Designing an antibody for a helical patch on Cas2

An arginine stands out from one helix of this site, with a pair of glutamates about a turn further along and small hydrophobic side chains nearby. The target is the CRISPR-associated endoribonuclease Cas2 from Endozoicomonadaceae, and the binder is an antibody Fv. Every structure and outcome here comes from computation, with no affinity measured.

Target: MGTRDEMLAAYDVTNNKNRNKLVDQLKDLGLVPIQKSVMWGYLSKAEQSAVMRIYEELLEKTDRAFLIRANLTKQLNKFAGTVPTDIKEPQAYDIL

Starting design: VH: QVQLVQSGGGVVQPGRSLKLSCLASGYDITDWANNWVKQRPGRGLEWIGRITLGDDRTHYNQDFKDRFTISRDKSKNTLYLQMNSLRPEDTAVYYCARNNYFSIADWGQGTLVTVSS VL: DIQMTQSPSTLSASVGDRVTITCKASENVEYDLSWYQQKPGKAPKLLIYGASNLETGVPSRFSGSGSGTDFTLTISSLQPDDFATYYCGQDRKLPVTFGQGTKVEVK

Predicted starting complex, target first:
Amino acid sequence: MGTRDEMLAAYDVTNNKNRNKLVDQLKDLGLVPIQKSVMWGYLSKAEQSAVMRIYEELLEKTDRAFLIRANLTKQLNKFAGTVPTDIKEPQAYDIL
Amino acid sequence: QVQLVQSGGGVVQPGRSLKLSCLASGYDITDWANNWVKQRPGRGLEWIGRITLGDDRTHYNQDFKDRFTISRDKSKNTLYLQMNSLRPEDTAVYYCARNNYFSIADWGQGTLVTVSS
Amino acid sequence: DIQMTQSPSTLSASVGDRVTITCKASENVEYDLSWYQQKPGKAPKLLIYGASNLETGVPSRFSGSGSGTDFTLTISSLQPDDFATYYCGQDRKLPVTFGQGTKVEVK
């Protein structure tokens, strides 16, 4: 259904064209970059499967990536350096 | 709006070759994965393979990989299915279809190939 | 290869009936299950993606449910336009595979 999970996506993709397409497609699914090669946001189950499919299609054999459940909004004290301002709990109208 | 317009079908003798075309509009064929699907008369759907976004990497159903080749021409925004050593059981409608993020979503109108002596 | 088995193969129904079609996968496909409608001489049309998400422009009388290996397509009140053949398909693991189809025909 419409349940969305807080997710963290990370990737090492060497081909510049493939990396750019990966980033564009992850943004279209609602993820935002929070540091180099790390994106974060809320994804439905269908969107999580879509991310894994994007990885499968764009990663070359030496590349690597993952997608995992996260709890960043409740652990901002575990950040060092500049804390990303994009990590925030969604408003009621952001979650349906 | 996404459209896939197919051509290149017809009647051919067993053992011959045929190249099917699929002209895409409304999207760049290198931005999405694109598939070919076979449907024999009165039968279900059988996935032939896909060409991935980006690098032209292809994946095939093992049943077809020896005789069928998927390719594309980015300058013409066109997908191709090369079919070699055709057999009577290859008589079917052939669809090209674009993936969106979630599934195979946009389908061409289909091209009939008839293989008979 | 993941086999997709639909039930029933043929279903006779009247306008207004609630229609239920099932699809079973031989392996866990999580939520990577789509439903397609096909009318004679036409290409398949995507109805449902991600097991339960309605594709844009598809009437709300269509719904999908399930996850893992057991999935259901429901038409809450069959309309004349809904007499067609329905296929499920999975894209979790290559090769992409489809069910054998369920023909919904006039009772």

H: and L: mark the antibody's heavy and light chains, each numbered sequentially, and residues without a prefix belong to the target.

The arginine is R53, and it starts in a salt bridge with L:D32. From CDR-H3, H:Y101 lies against Q25, D28, L29 and I54, while H:F102 covers L29, A46, E47 and A50. CDR-H2 meets E57 and L58. This is the initial working design, and each variant is built on and compared with the working design of the moment.

If the binder takes H:D31W, H:G54A and H:F102I, its complex with the target is predicted to form less readily. In CDR-H1, tryptophan rests on K21 and D24 but cannot keep the aspartate's salt bridge to K21. The alanine in CDR-H2 only grazes the target. Isoleucine gains a backbone hydrogen bond to R53 but retains just A46 from the phenylalanine's patch, and H:Y101 loses I54. Lost packing is a plausible cost.

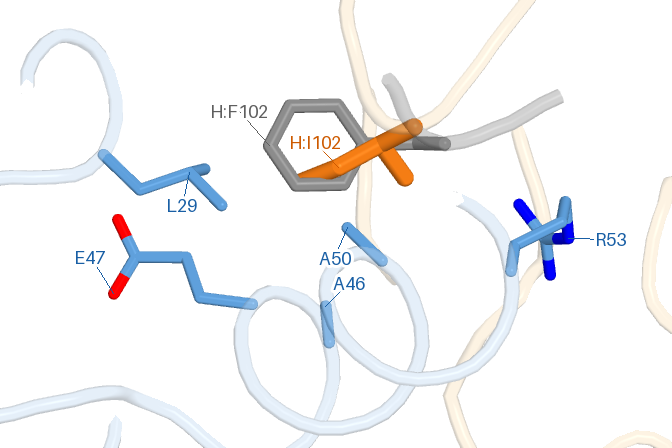
H:F102I beside L29, A46, A50 and R53, with the old side chain gray, the new one orange and target residues blue. Each close-up shows one of several predicted models, with close polar atoms joined by dashes; some don't hold up in repeat predictions, and the text doesn't count them.

For H:T52S, H:D55E and L:Y31K, predicted binding is far lower, with no reliable placement of the antibody. Serine lacks the methyl group of a threonine that packs on E57, and glutamate keeps a negative charge near E60. In CDR-L1, lysine replaces a ring resting on K45, which may set two positive charges against each other.

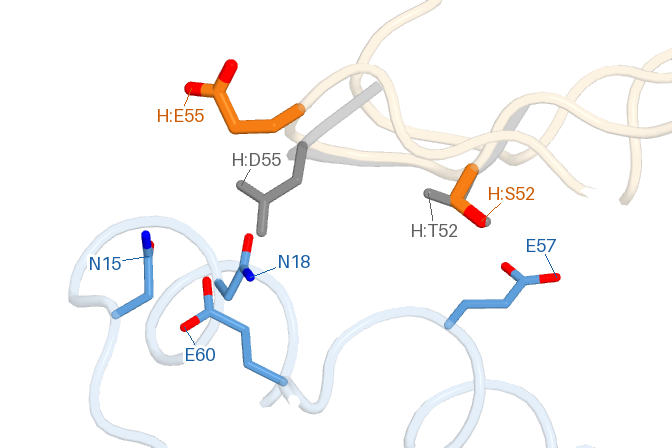
H:D55E and H:T52S near N18, E57 and E60, overlaid on the earlier pose.

With H:G54Y, L:G50E and L:D91E, the binder is expected to bind much less readily, and its position becomes uncertain. The original residues only brush the target: H:G54 at N18 and K21, L:G50 at A46, and L:D91 at R53. Large side chains may not fit where the glycines sit.

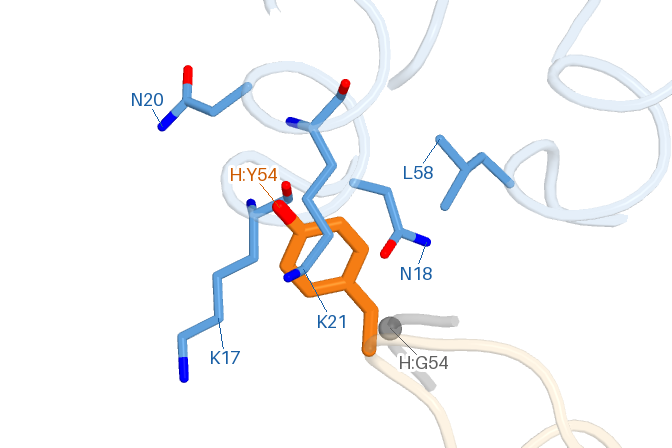
H:G54Y near N18, K21 and L58, overlaid on the earlier pose.

Given H:D31N, H:W32G and L:S52G, the complex is predicted to form far less readily. Asparagine removes the charge that pairs with K21. H:W32 and L:S52 only skim Q25 and M1, but replacing them with glycine could loosen their loops. No dependable structure emerges to separate these effects.

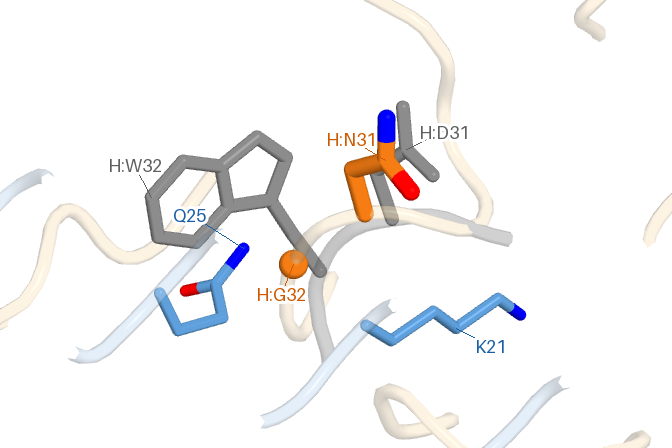
H:D31N and H:W32G with K21 and Q25.

For H:W32Y, H:N99W and L:Y31W, computed binding falls steeply and no convincing pose remains. The ring near Q25 shrinks, the ring on K45 grows, and a tryptophan replaces a small CDR-H3 residue at the edge of R53. Crowding is possible, though the contacts do not settle it.

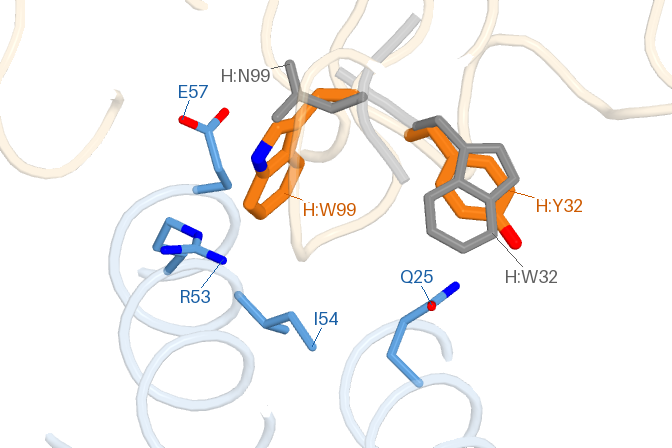
H:N99W and H:W32Y among Q25, R53, I54 and E57.

Carrying H:D31N and H:F102N, the antibody is predicted to bind much less readily, again without a trustworthy pose. It gives up both the charge facing K21 and the ring over L29, A46 and A50. A small polar amide is probably a poor cover for that nonpolar surface.

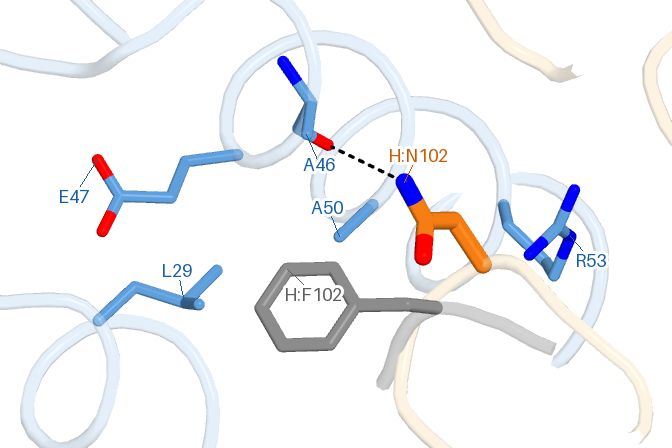
H:F102N facing L29, A46, E47 and A50.

If the binder takes H:I29K, H:D31V and H:D55L, the complex is expected to form more readily. The lysine makes a salt bridge with D28, where isoleucine had no steady contact. Valine gives up the aspartate's bonds to K21 and Q25, so these are evidently dispensable here. Leucine removes a negative charge near E60 and packs against K17, N18, K21 and L58, probably suiting both L58 and the hydrocarbon stems of the lysines.

The neighbors shift too. H:W32 settles onto R53 and E57, and H:T52 gains a hydrogen bond to E57, while H:L53 leaves E57 and L58 and H:R57 releases the backbone of L59. The credit belongs to the mutations as a set, and all three enter the working design.

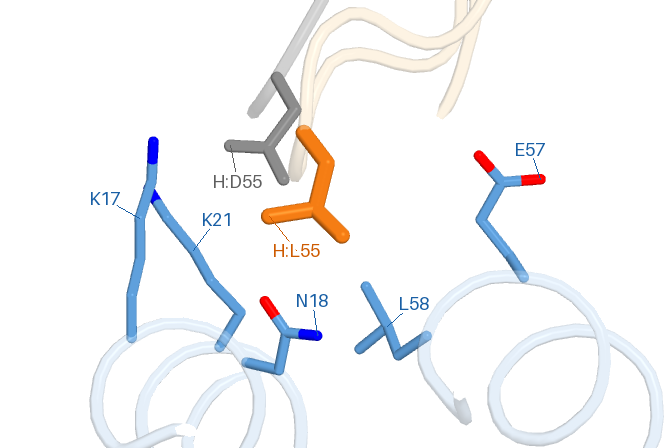
H:D55L among K17, N18, K21 and L58, with the old binder overlaid on the new pose.

For H:W32Y and L:Y31Q, predicted binding is lower. The tryptophan hydrogen-bonds to Q25 and lies on R53 and E57, whereas tyrosine merely packs on Q25. Glutamine still rests on K45, and L:N53 picks up M1. The smaller ring's failure to span the site seems the likelier cost.

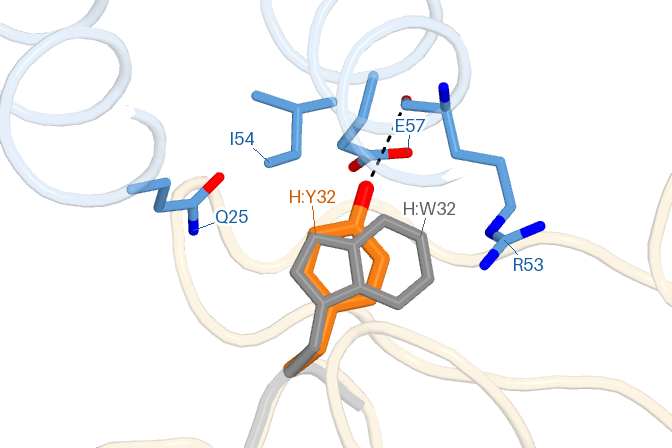
H:W32Y with Q25, R53 and E57.

With H:W32D and H:T52Y, the binder is expected to bind far less readily. Aspartate loses the tryptophan's contacts and only grazes K21 and the like-charged E57. Tyrosine packs on E57 without the threonine's hydrogen bond. H:R57 regains the L59 backbone but loses its packing on E57 and its salt bridge to E60, and L:R92 parts from E56. The hold on the acidic end of the site appears to unravel.

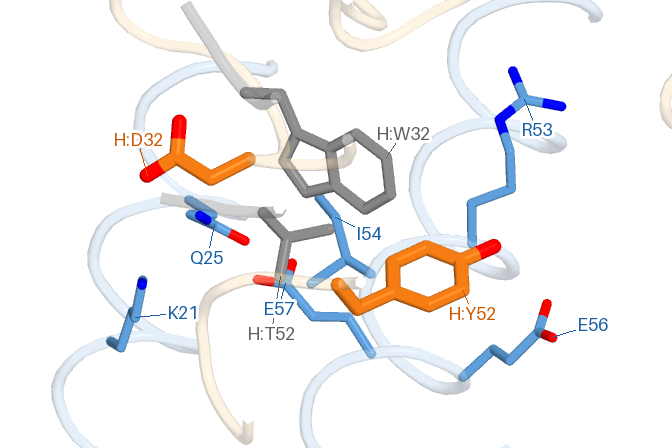
H:W32D and H:T52Y around K21, R53, E56 and E57.

Given H:G54Q, L:N53V and L:R92K, the complex is predicted to form about as readily as before. Glutamine packs on Q25 and makes a backbone hydrogen bond with K21, so this glycine position can accept a side chain. Valine drops faint contacts with M1 and A46, while L:Y49 gains A46. Lysine fails to keep the arginine's salt bridge to E56, and the bridge from H:R57 to E60 also goes. Gains and losses may cancel, and the working design stays unchanged.

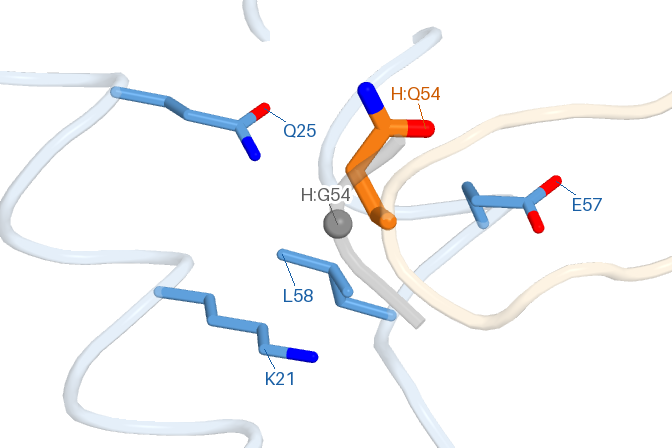
H:G54Q near K21, Q25, E57 and L58.

For H:Y101I, H:F102Q and L:Y31W, modelled binding is far lower, with no credible docking. Both CDR-H3 rings disappear, along with the hydroxyl that can hydrogen-bond to D28, and the ring on K45 becomes bulkier. Isoleucine and glutamine probably cannot fill the same space around L29.

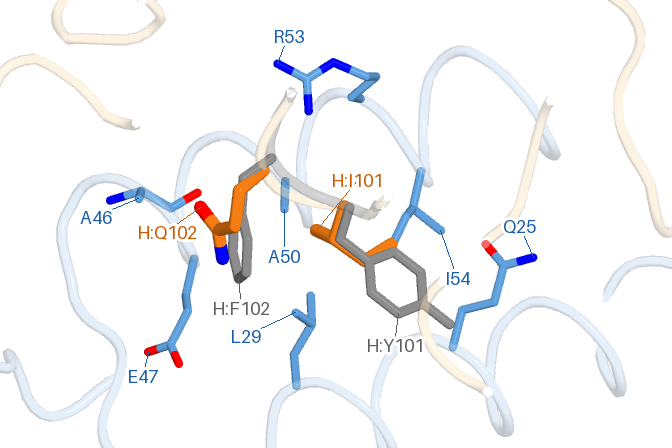
H:Y101I and H:F102Q near L29, A46, A50 and I54, overlaid on the earlier pose.

Bearing H:L55R, H:F102M and L:R92K, the antibody is predicted to bind much less readily and finds no clear pose. Arginine brings positive charge toward K17 and K21, and methionine offers the L29 patch a flexible chain in place of a flat ring. L:R92K has already appeared in a variant that held steady, so suspicion falls mainly on the heavy chain.

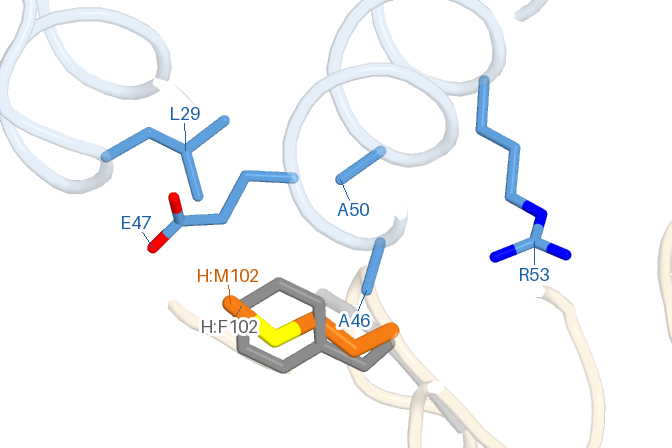
H:F102M beside L29, A46, A50 and R53.

If the binder takes L:Y31L and L:G50E, the complex is expected to form far less readily, and its arrangement is unresolved. Leucine removes the aromatic face from K45. Glutamate adds bulk and charge in CDR-L2 beside A46, near the acidic E47. Both variants containing L:G50E fare badly, though neither tests it alone.

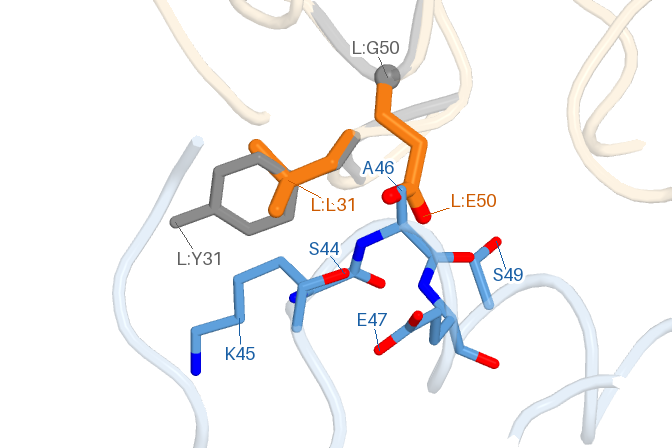
L:Y31L and L:G50E near K45, A46 and E47, overlaid on the earlier pose.

For H:L55K and L:K93N, predicted binding drops sharply, leaving no reliable structure. L:K93 has no steady target contact to lose, whereas H:L55 nestles against K17, N18, K21 and L58. As with arginine, repulsion from the target's lysines is a reasonable inference.

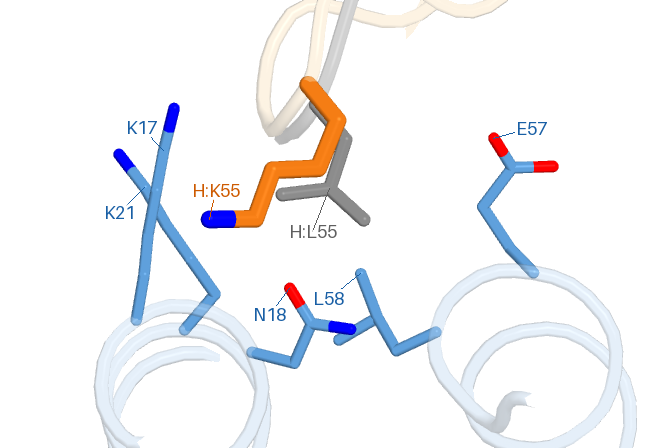
H:L55K among K17, N18, K21 and L58, overlaid on the earlier pose.

With H:W32H, H:Y101Q and H:F102D, the binder is expected to bind much less readily and cannot be placed with confidence. Smaller, more polar residues replace the rings that cover the surface from Q25 and L29 across to R53 and E57. The aspartate would also sit close to E47, a likely added penalty.

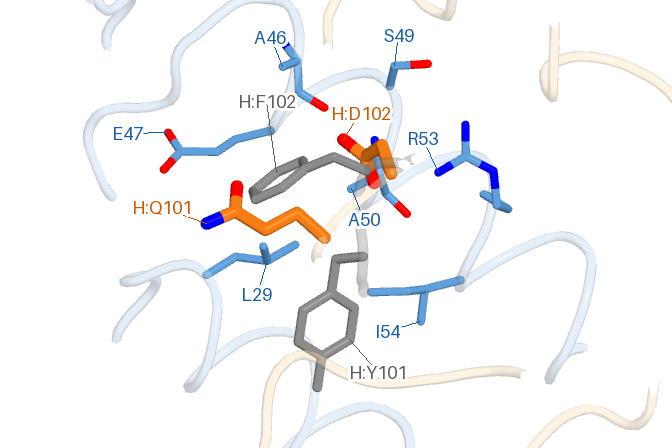
H:Y101Q and H:F102D near L29, E47, A50 and I54, overlaid on the earlier pose.

Given H:L55Y, H:R57Q and L:Y31L, the complex is predicted to form far less readily, with no settled pose. Tyrosine may be too large for the leucine's niche by K21 and L58. Glutamine cannot reproduce the arginine's salt bridge to E60, and K45 again loses its aromatic partner.

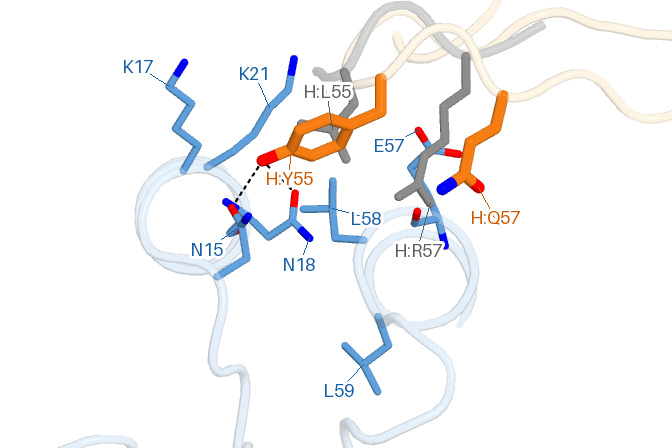
H:L55Y and H:R57Q around K17, K21, E57 and L58.

For L:D91E and L:P95R, both in CDR-L3, predicted binding is higher. The longer glutamate packs on R53, where aspartate made a backbone hydrogen bond. Neither proline nor arginine steadily touches the target, so any effect there is probably indirect, perhaps through loop shape. L:K93 gains a backbone hydrogen bond to E56 and the framework residue L:Y49 packs on A46. L:D32 trades its hydrogen bond to S49 for packing, and H:R57 stops packing on E57.

Both mutations join the working design. L:D91E also appeared in a variant that fared very poorly, which suggests that its companions there, or the surrounding sequence, made the difference.

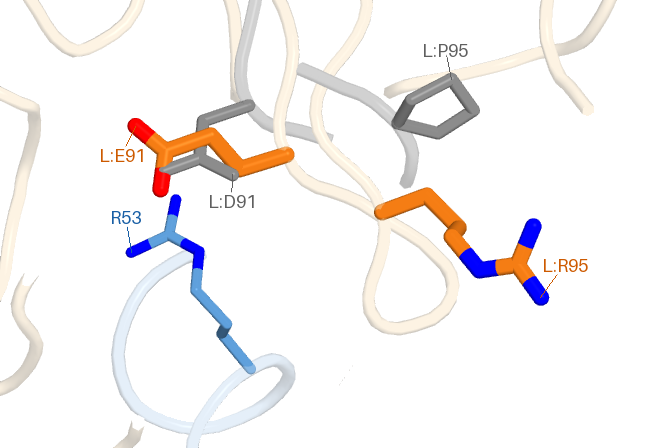
L:D91E and L:P95R with R53.

The best design therefore carries H:I29K, H:D31V, H:D55L, L:D91E and L:P95R. It is predicted to bind far better than the start, although confidence in its interface is moderate, and the bridge from H:K29 to D28 is not among its final contacts.

Final design: VH: QVQLVQSGGGVVQPGRSLKLSCLASGYDKTVWANNWVKQRPGRGLEWIGRITLGLDRTHYNQDFKDRFTISRDKSKNTLYLQMNSLRPEDTAVYYCARNNYFSIADWGQGTLVTVSS VL: DIQMTQSPSTLSASVGDRVTITCKASENVEYDLSWYQQKPGKAPKLLIYGASNLETGVPSRFSGSGSGTDFTLTISSLQPDDFATYYCGQERKLRVTFGQGTKVEVK

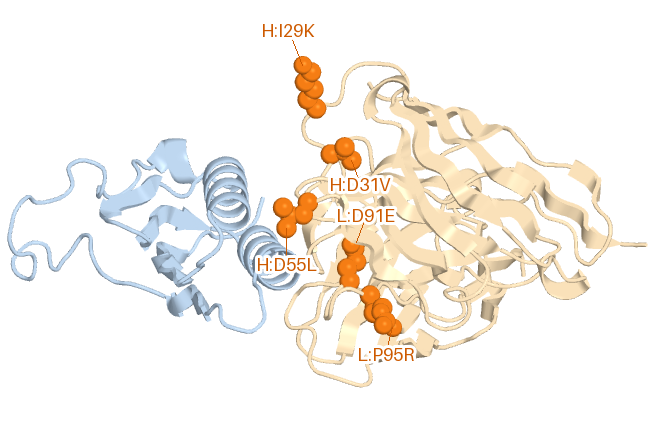
The whole final complex, with the target pale blue, the binder pale orange and side chains that differ from the start as orange spheres.

The predictions favor an aromatic center: H:Y101 across L29 and I54 with a hydrogen bond to D28, H:F102 over L29, A46 and A50, and H:W32 on R53 and E57. L:Y31 covers K45 at the edge. Every variant that replaces one of these rings does worse, though always alongside other mutations.

Around that center, the models favor acidic side chains at L:32 and L:91 beside R53, hydrogen-bonding partners for E57 at H:T52 and H:H59, and arginines at H:57 and L:92 facing E60 and E56. At H:55 they prefer a medium-sized hydrophobic residue against K17, K21 and L58. They argue against charge of either sign at that position, glutamate at L:50 beside A46, and small or polar substitutes for the central rings.